Substitutions in a minibinder against a Parabacteroides bAvd-like domain-containing protein

The binder covered a largely helical surface of the target, a bAvd-like domain-containing protein from Parabacteroides. On this surface, several leucines, a phenylalanine and a tyrosine lay among charged side chains, most of them acidic.

Target sequence: MALHTETPLYLRTVELIKMIYAVSHHAPREYKYTLMQDIRRDAMNLTRCIYRANVSLDKSPHLIQLVDEFEFLKLEIRLCNDLRIIDTGSYAKLVLLMEDIGRQITGWRKSVIK

Starting sequence of the 64-residue minibinder: SAEADERAYQYVLSTALFIQAVALNDDKVDAGIEKLREYMRENNLSRLLRRLFRLLIRVLRRKQ

All structures and binding outcomes described here were computed by a predictive model, and none was measured. Helix 1 of the starting binder lay against target L75, R78, L79, D82 and L83 and reached Y31, while helix 3 ran from target D68 and F72 past D38 to E30. Each substitution was made in the working design, meaning the best sequence up to that point, and was compared with it.

Y to E at position 9, in helix 1, was predicted to weaken binding greatly. The tyrosine had rested against target L75, R78 and L79, with hydrogen bonds to D82 and the backbone of R78 and L79. Glutamate made only a salt bridge to R78, while binder E6 lost its own bridge to that residue and binder L13 parted from target L83. A charge pair apparently could not replace the ring and its hydroxyl.

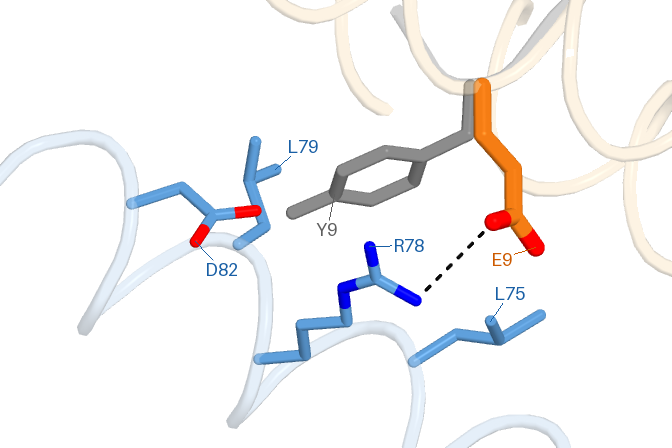
Y to E at position 9, with the old side chain in gray, the new one in orange, and target L75, R78, L79 and D82 in blue. These views use one predicted model apiece and draw its polar contacts as dashes; only those that persist from model to model count as bonds in the text.

The computed outcome of A to W at position 16, in helix 1, was a loss of binding. Alanine had touched target L83. Tryptophan kept that contact and added packing and a hydrogen bond with target Y31, so the contacts alone did not explain the loss. The large indole may have been difficult to accommodate.

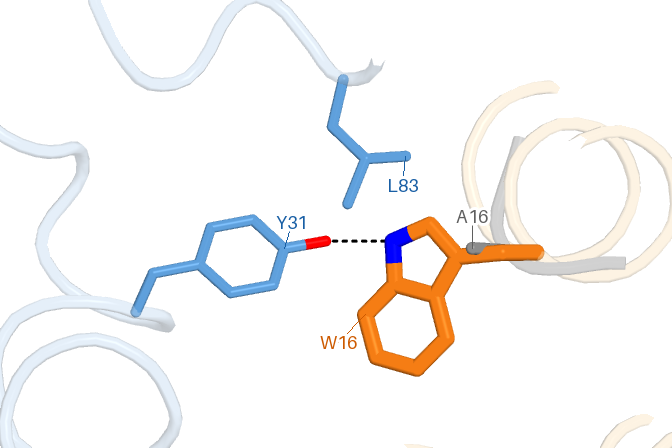
A to W at position 16, with target Y31 and L83.

For L to I at position 48, in helix 3, the model returned essentially unaltered binding. Leucine had lain against target F72, and isoleucine reached E71 and L75 as well. Either aliphatic shape seemed to suit the phenyl ring, and leucine was retained.

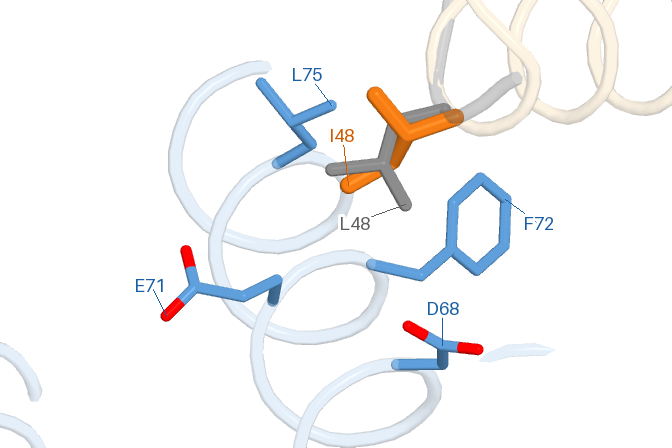
L to I at position 48, with target D68, E71, F72 and L75.

By the model's reckoning, the design with K to Q at position 63, at the end of helix 3, was a stronger binder than the working design. Both residues sat against target E30 and hydrogen-bonded to its backbone, so the contacts left the benefit of removing the positive charge unexplained. Q63 was carried forward.

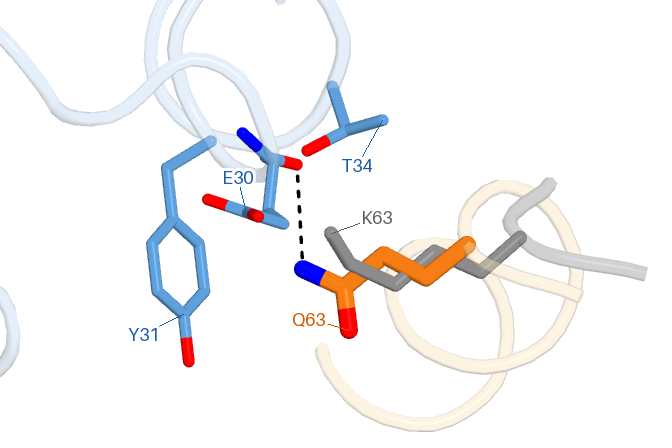
K to Q at position 63, with target E30, Y31 and T34.

L to V at position 49, in helix 3, seemed not to matter for predicted binding. Leucine had only grazed target L75, and the shorter valine made no persistent contact, so there was probably little to lose. The substitution was not kept.

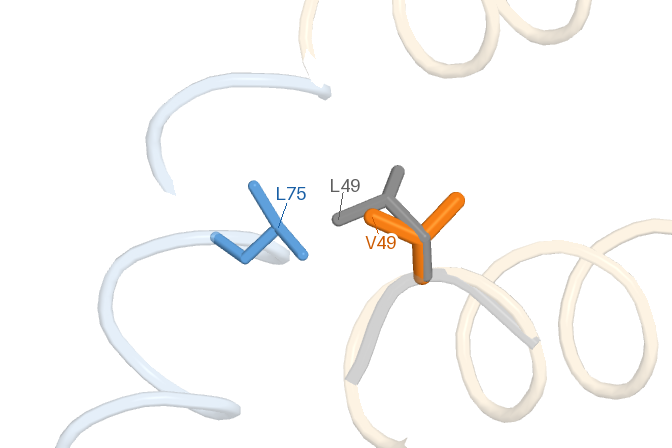
L to V at position 49, with target L75.

R to M at position 47, in helix 3, had no appreciable effect on modelled binding. The neutral methionine gave up a salt bridge to target D68 and formed nothing lasting in its place. That bridge appeared dispensable, although R47 stayed in the working design.

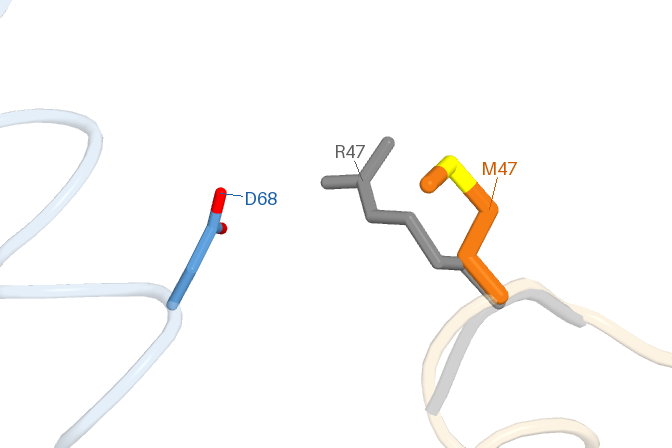
R to M at position 47, with target D68.

The predicted outcome of Q to L at position 63 was no real change in binding. Leucine still leaned on target E30 but lacked the hydrogen bond to its backbone, which suggested that this bond contributed little. Glutamine was retained.

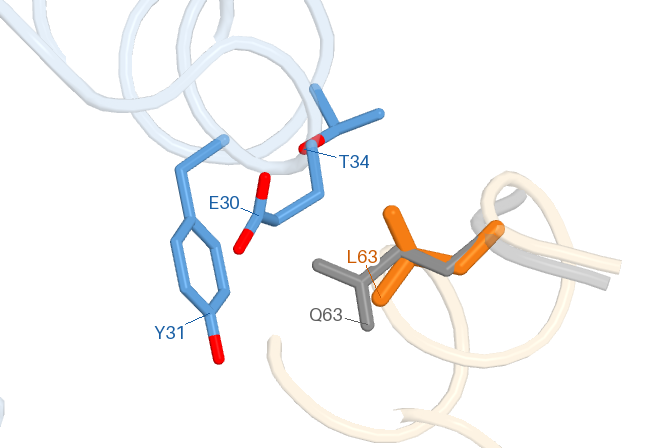
Q to L at position 63, with target E30, Y31 and T34.

For E to Y at position 6, in helix 1, the model indicated much the same binding. Glutamate had formed a salt bridge with target R78, whereas tyrosine found no stable partner and was not adopted. Charge pairs often yield little net energy because water competes for both groups, which may have applied here.

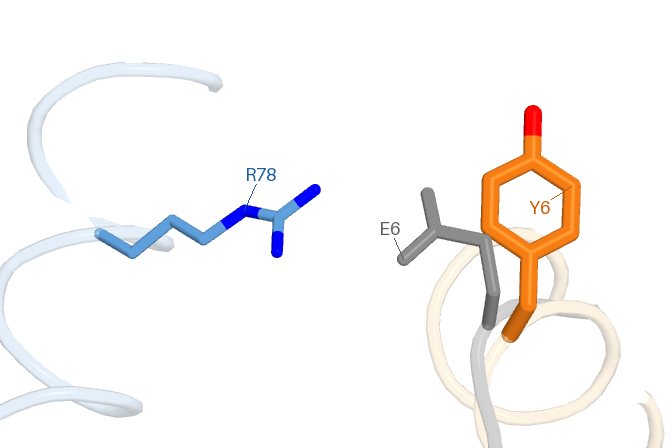
E to Y at position 6, with target R78.

In the model's estimate, the design with I to M at position 19, in helix 1, bound about as well as the working design. Neither hydrophobic side chain engaged the target consistently, and isoleucine remained.

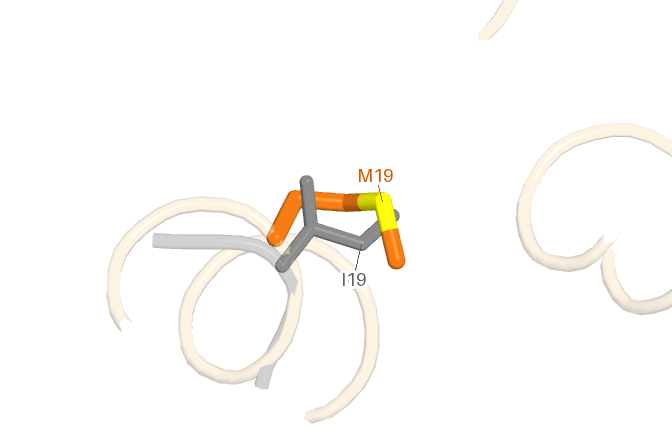
I to M at position 19, with no target residue near enough to be drawn.

R to L at position 62, in helix 3, appeared to make no difference to computed binding. Arginine had contacted target T34, hydrogen-bonded to its backbone and paired with D38. Leucine preserved only the packing against T34, implying that the polar interactions added little. The working design was unchanged.

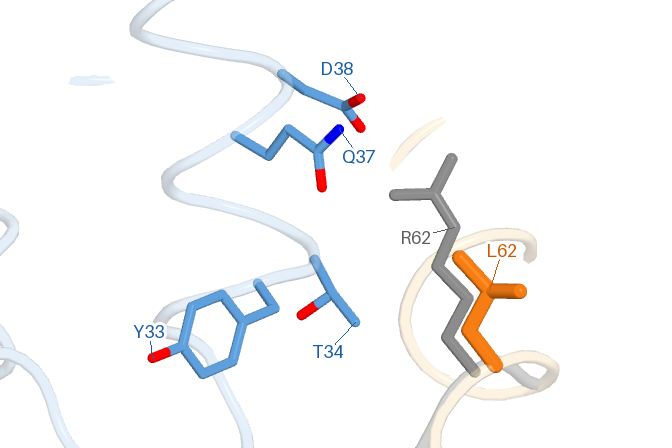
R to L at position 62, with target Y33, T34, Q37 and D38.

V to L at position 59, in helix 3, was predicted to weaken binding. Valine had nestled among target Y31, T34 and L35. Leucine lost the contact with Y31, and binder L55 no longer met target D38. The compact, beta-branched valine probably fitted this site more closely than the longer side chain did.

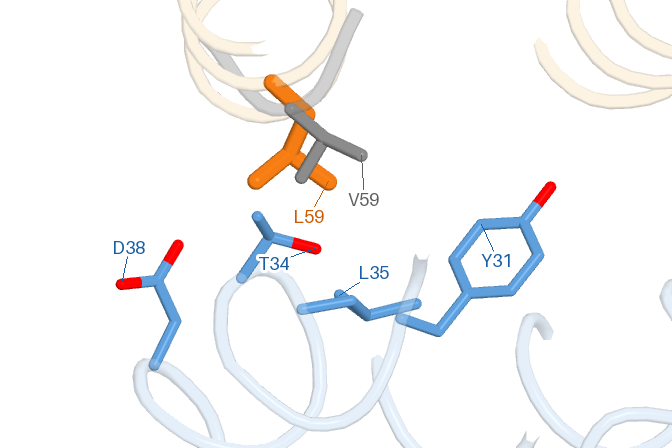
V to L at position 59, with target Y31, T34, L35 and D38.

The modelled outcome of Y to N at position 9 was a large loss of binding. Asparagine maintained none of the tyrosine's contacts with target L75, R78, L79 and D82. In addition, binder L13 came away from target D82 and L83, and binder A16 from L83. Together with the glutamate result, this suggested that tyrosine anchored helix 1 in a way that smaller polar residues could not.

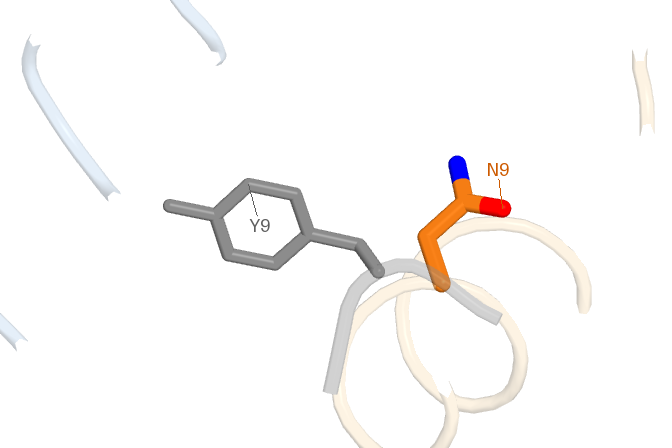
Y to N at position 9, with the old binder superposed on the new pose and no target residue near enough to be drawn.

For R to I at position 51, in helix 3, the model returned impaired binding. Isoleucine kept the contact with target F72 but could not reproduce arginine's salt bridges to D42 and E69. Packing also shifted elsewhere, with gains for binder L48 and L52, losses for A16 and L55, and a change of partner for Y9. A long, positive side chain seemed better suited to this acidic patch.

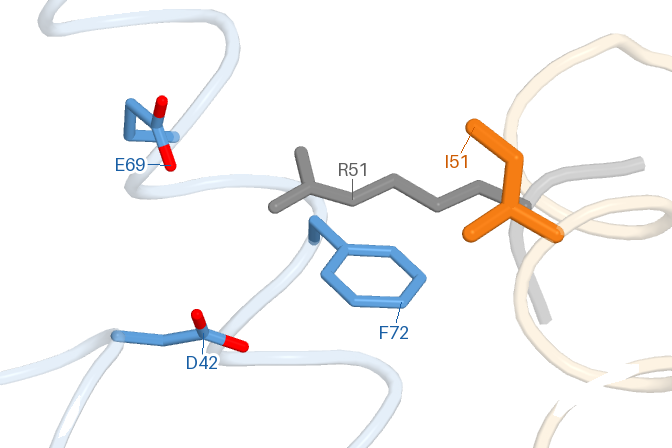
R to I at position 51, with target D42, E69 and F72.

By the model's reckoning, the design with Q to Y at position 20, in helix 1, was a far weaker binder than the working design. Glutamine had both touched target Y31 and hydrogen-bonded to it. Tyrosine lay against E30 and Y31 without that bond. The missing bond, the added bulk or both could have been responsible.

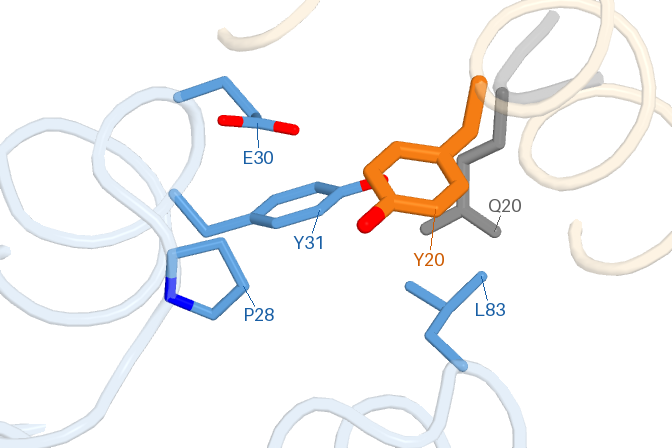
Q to Y at position 20, with target P28, E30, Y31 and L83.

R to P at position 47 seemed of no consequence for predicted binding. As with methionine, the salt bridge to target D68 disappeared, and this time binder L48 gained a contact with target L75. Proline often disrupts helices but may have been tolerated because it lay early in helix 3. It was not carried forward.

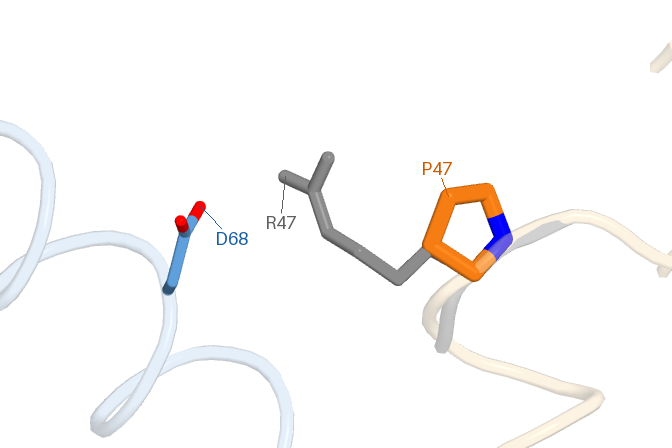
R to P at position 47, with target D68.

L to F at position 60, in helix 3, improved computed binding. Leucine had made no sustained contact, whereas phenylalanine reached target Y31, and binder L56 now met target L79. The larger aromatic side chain probably extended the hydrophobic interface. F60 joined Q63 in the working design.

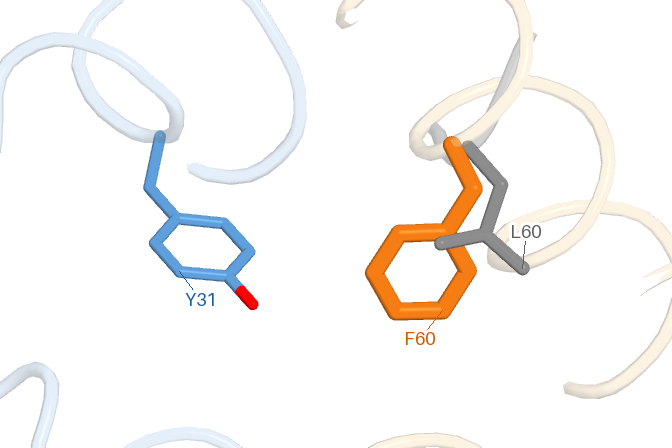
L to F at position 60, with target Y31.

The expected outcome of R to E at position 58, in helix 3, was no real change in binding. Arginine had paired with target D38 while lying near the like charge of target R41, and glutamate engaged neither steadily. The lost attraction and the relieved repulsion may have offset each other. R58 was retained.

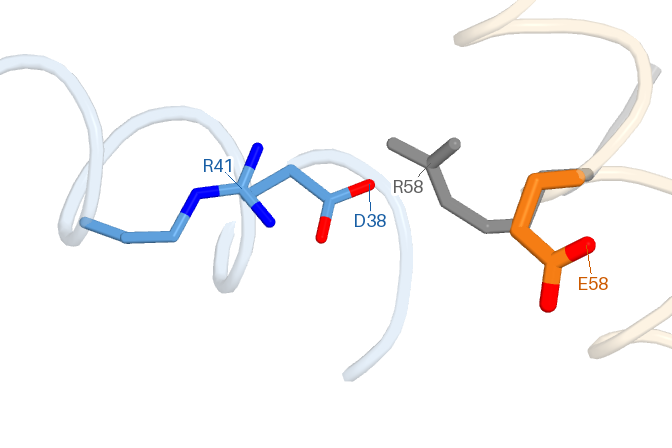
R to E at position 58, with target D38 and R41.

For R to A at position 62, the model gave essentially unaltered binding. Alanine lost the salt bridge to target D38 and only brushed T34, where arginine had packed. This extended the leucine result by suggesting that even the packing was dispensable. The working design kept R62.

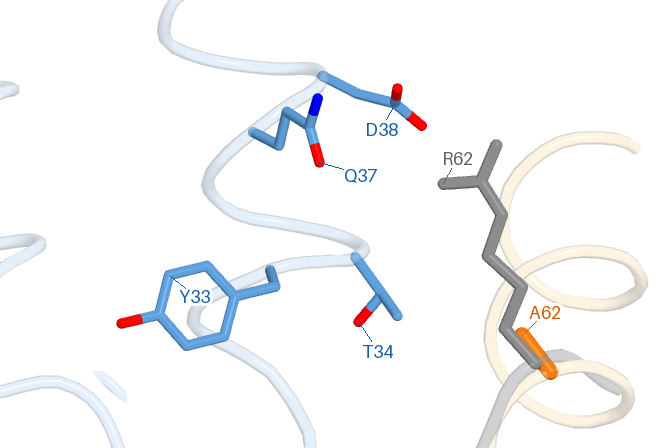
R to A at position 62, with target Y33, T34, Q37 and D38.

As the model judged it, the design with V to Y at position 59 was a weaker binder than the working design. Tyrosine kept valine's contacts with target Y31, T34 and L35 and added a hydrogen bond to the E30 backbone. However, binder F60 separated from target Y31, binder L55 left target F72, and binder Q20 lost a hydrogen bond to the backbone of target L83. As with leucine, extra bulk here seemed to unsettle other contacts.

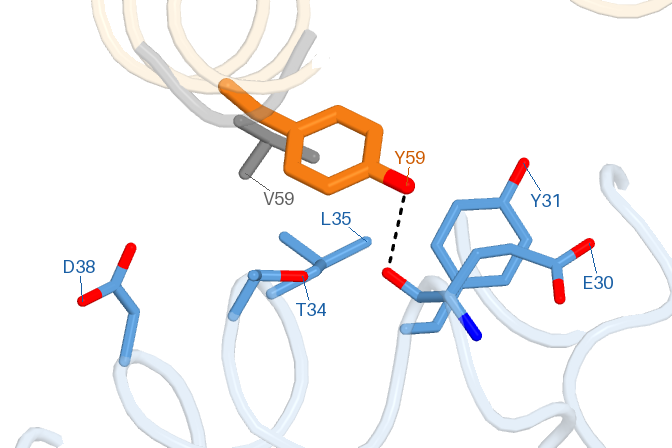
V to Y at position 59, with target E30, Y31, T34, L35 and D38.

The best design overall combined K to Q at position 63 with L to F at position 60. It was predicted to bind far better than the starting design, and its interface was modelled with confidence.

Final sequence: SAEADERAYQYVLSTALFIQAVALNDDKVDAGIEKLREYMRENNLSRLLRRLFRLLIRVFRRQQ

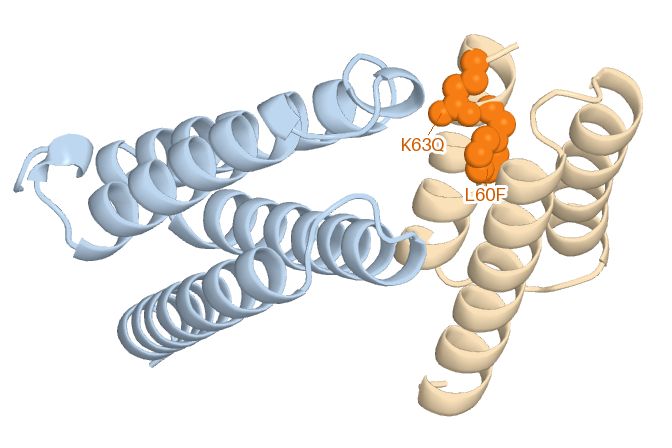
The final complex, with the target in pale blue, the binder in pale orange, and the substituted side chains F60 and Q63 as orange spheres.

Taken together, the predictions favored a binder with tyrosine at position 9, packed against target L75, R78 and L79 and hydrogen-bonded to D82, and glutamine at position 20, bonded to target Y31. Replacing either caused the largest predicted losses. They also favored arginine at position 51 beside target D42 and E69, compact side chains at positions 16 and 59, phenylalanine at position 60 against target Y31, and a neutral residue over lysine at position 63. Binder L48, L52 and L55 covered target F72, although only L48 was varied, and isoleucine served equally well there. The salt bridges from binder positions 6, 47, 58 and 62 appeared individually dispensable. The changes to avoid, according to the predictions, were smaller polar residues at position 9, loss of the arginine at position 51, and bulkier side chains at positions 16, 20 and 59, even where they added contacts.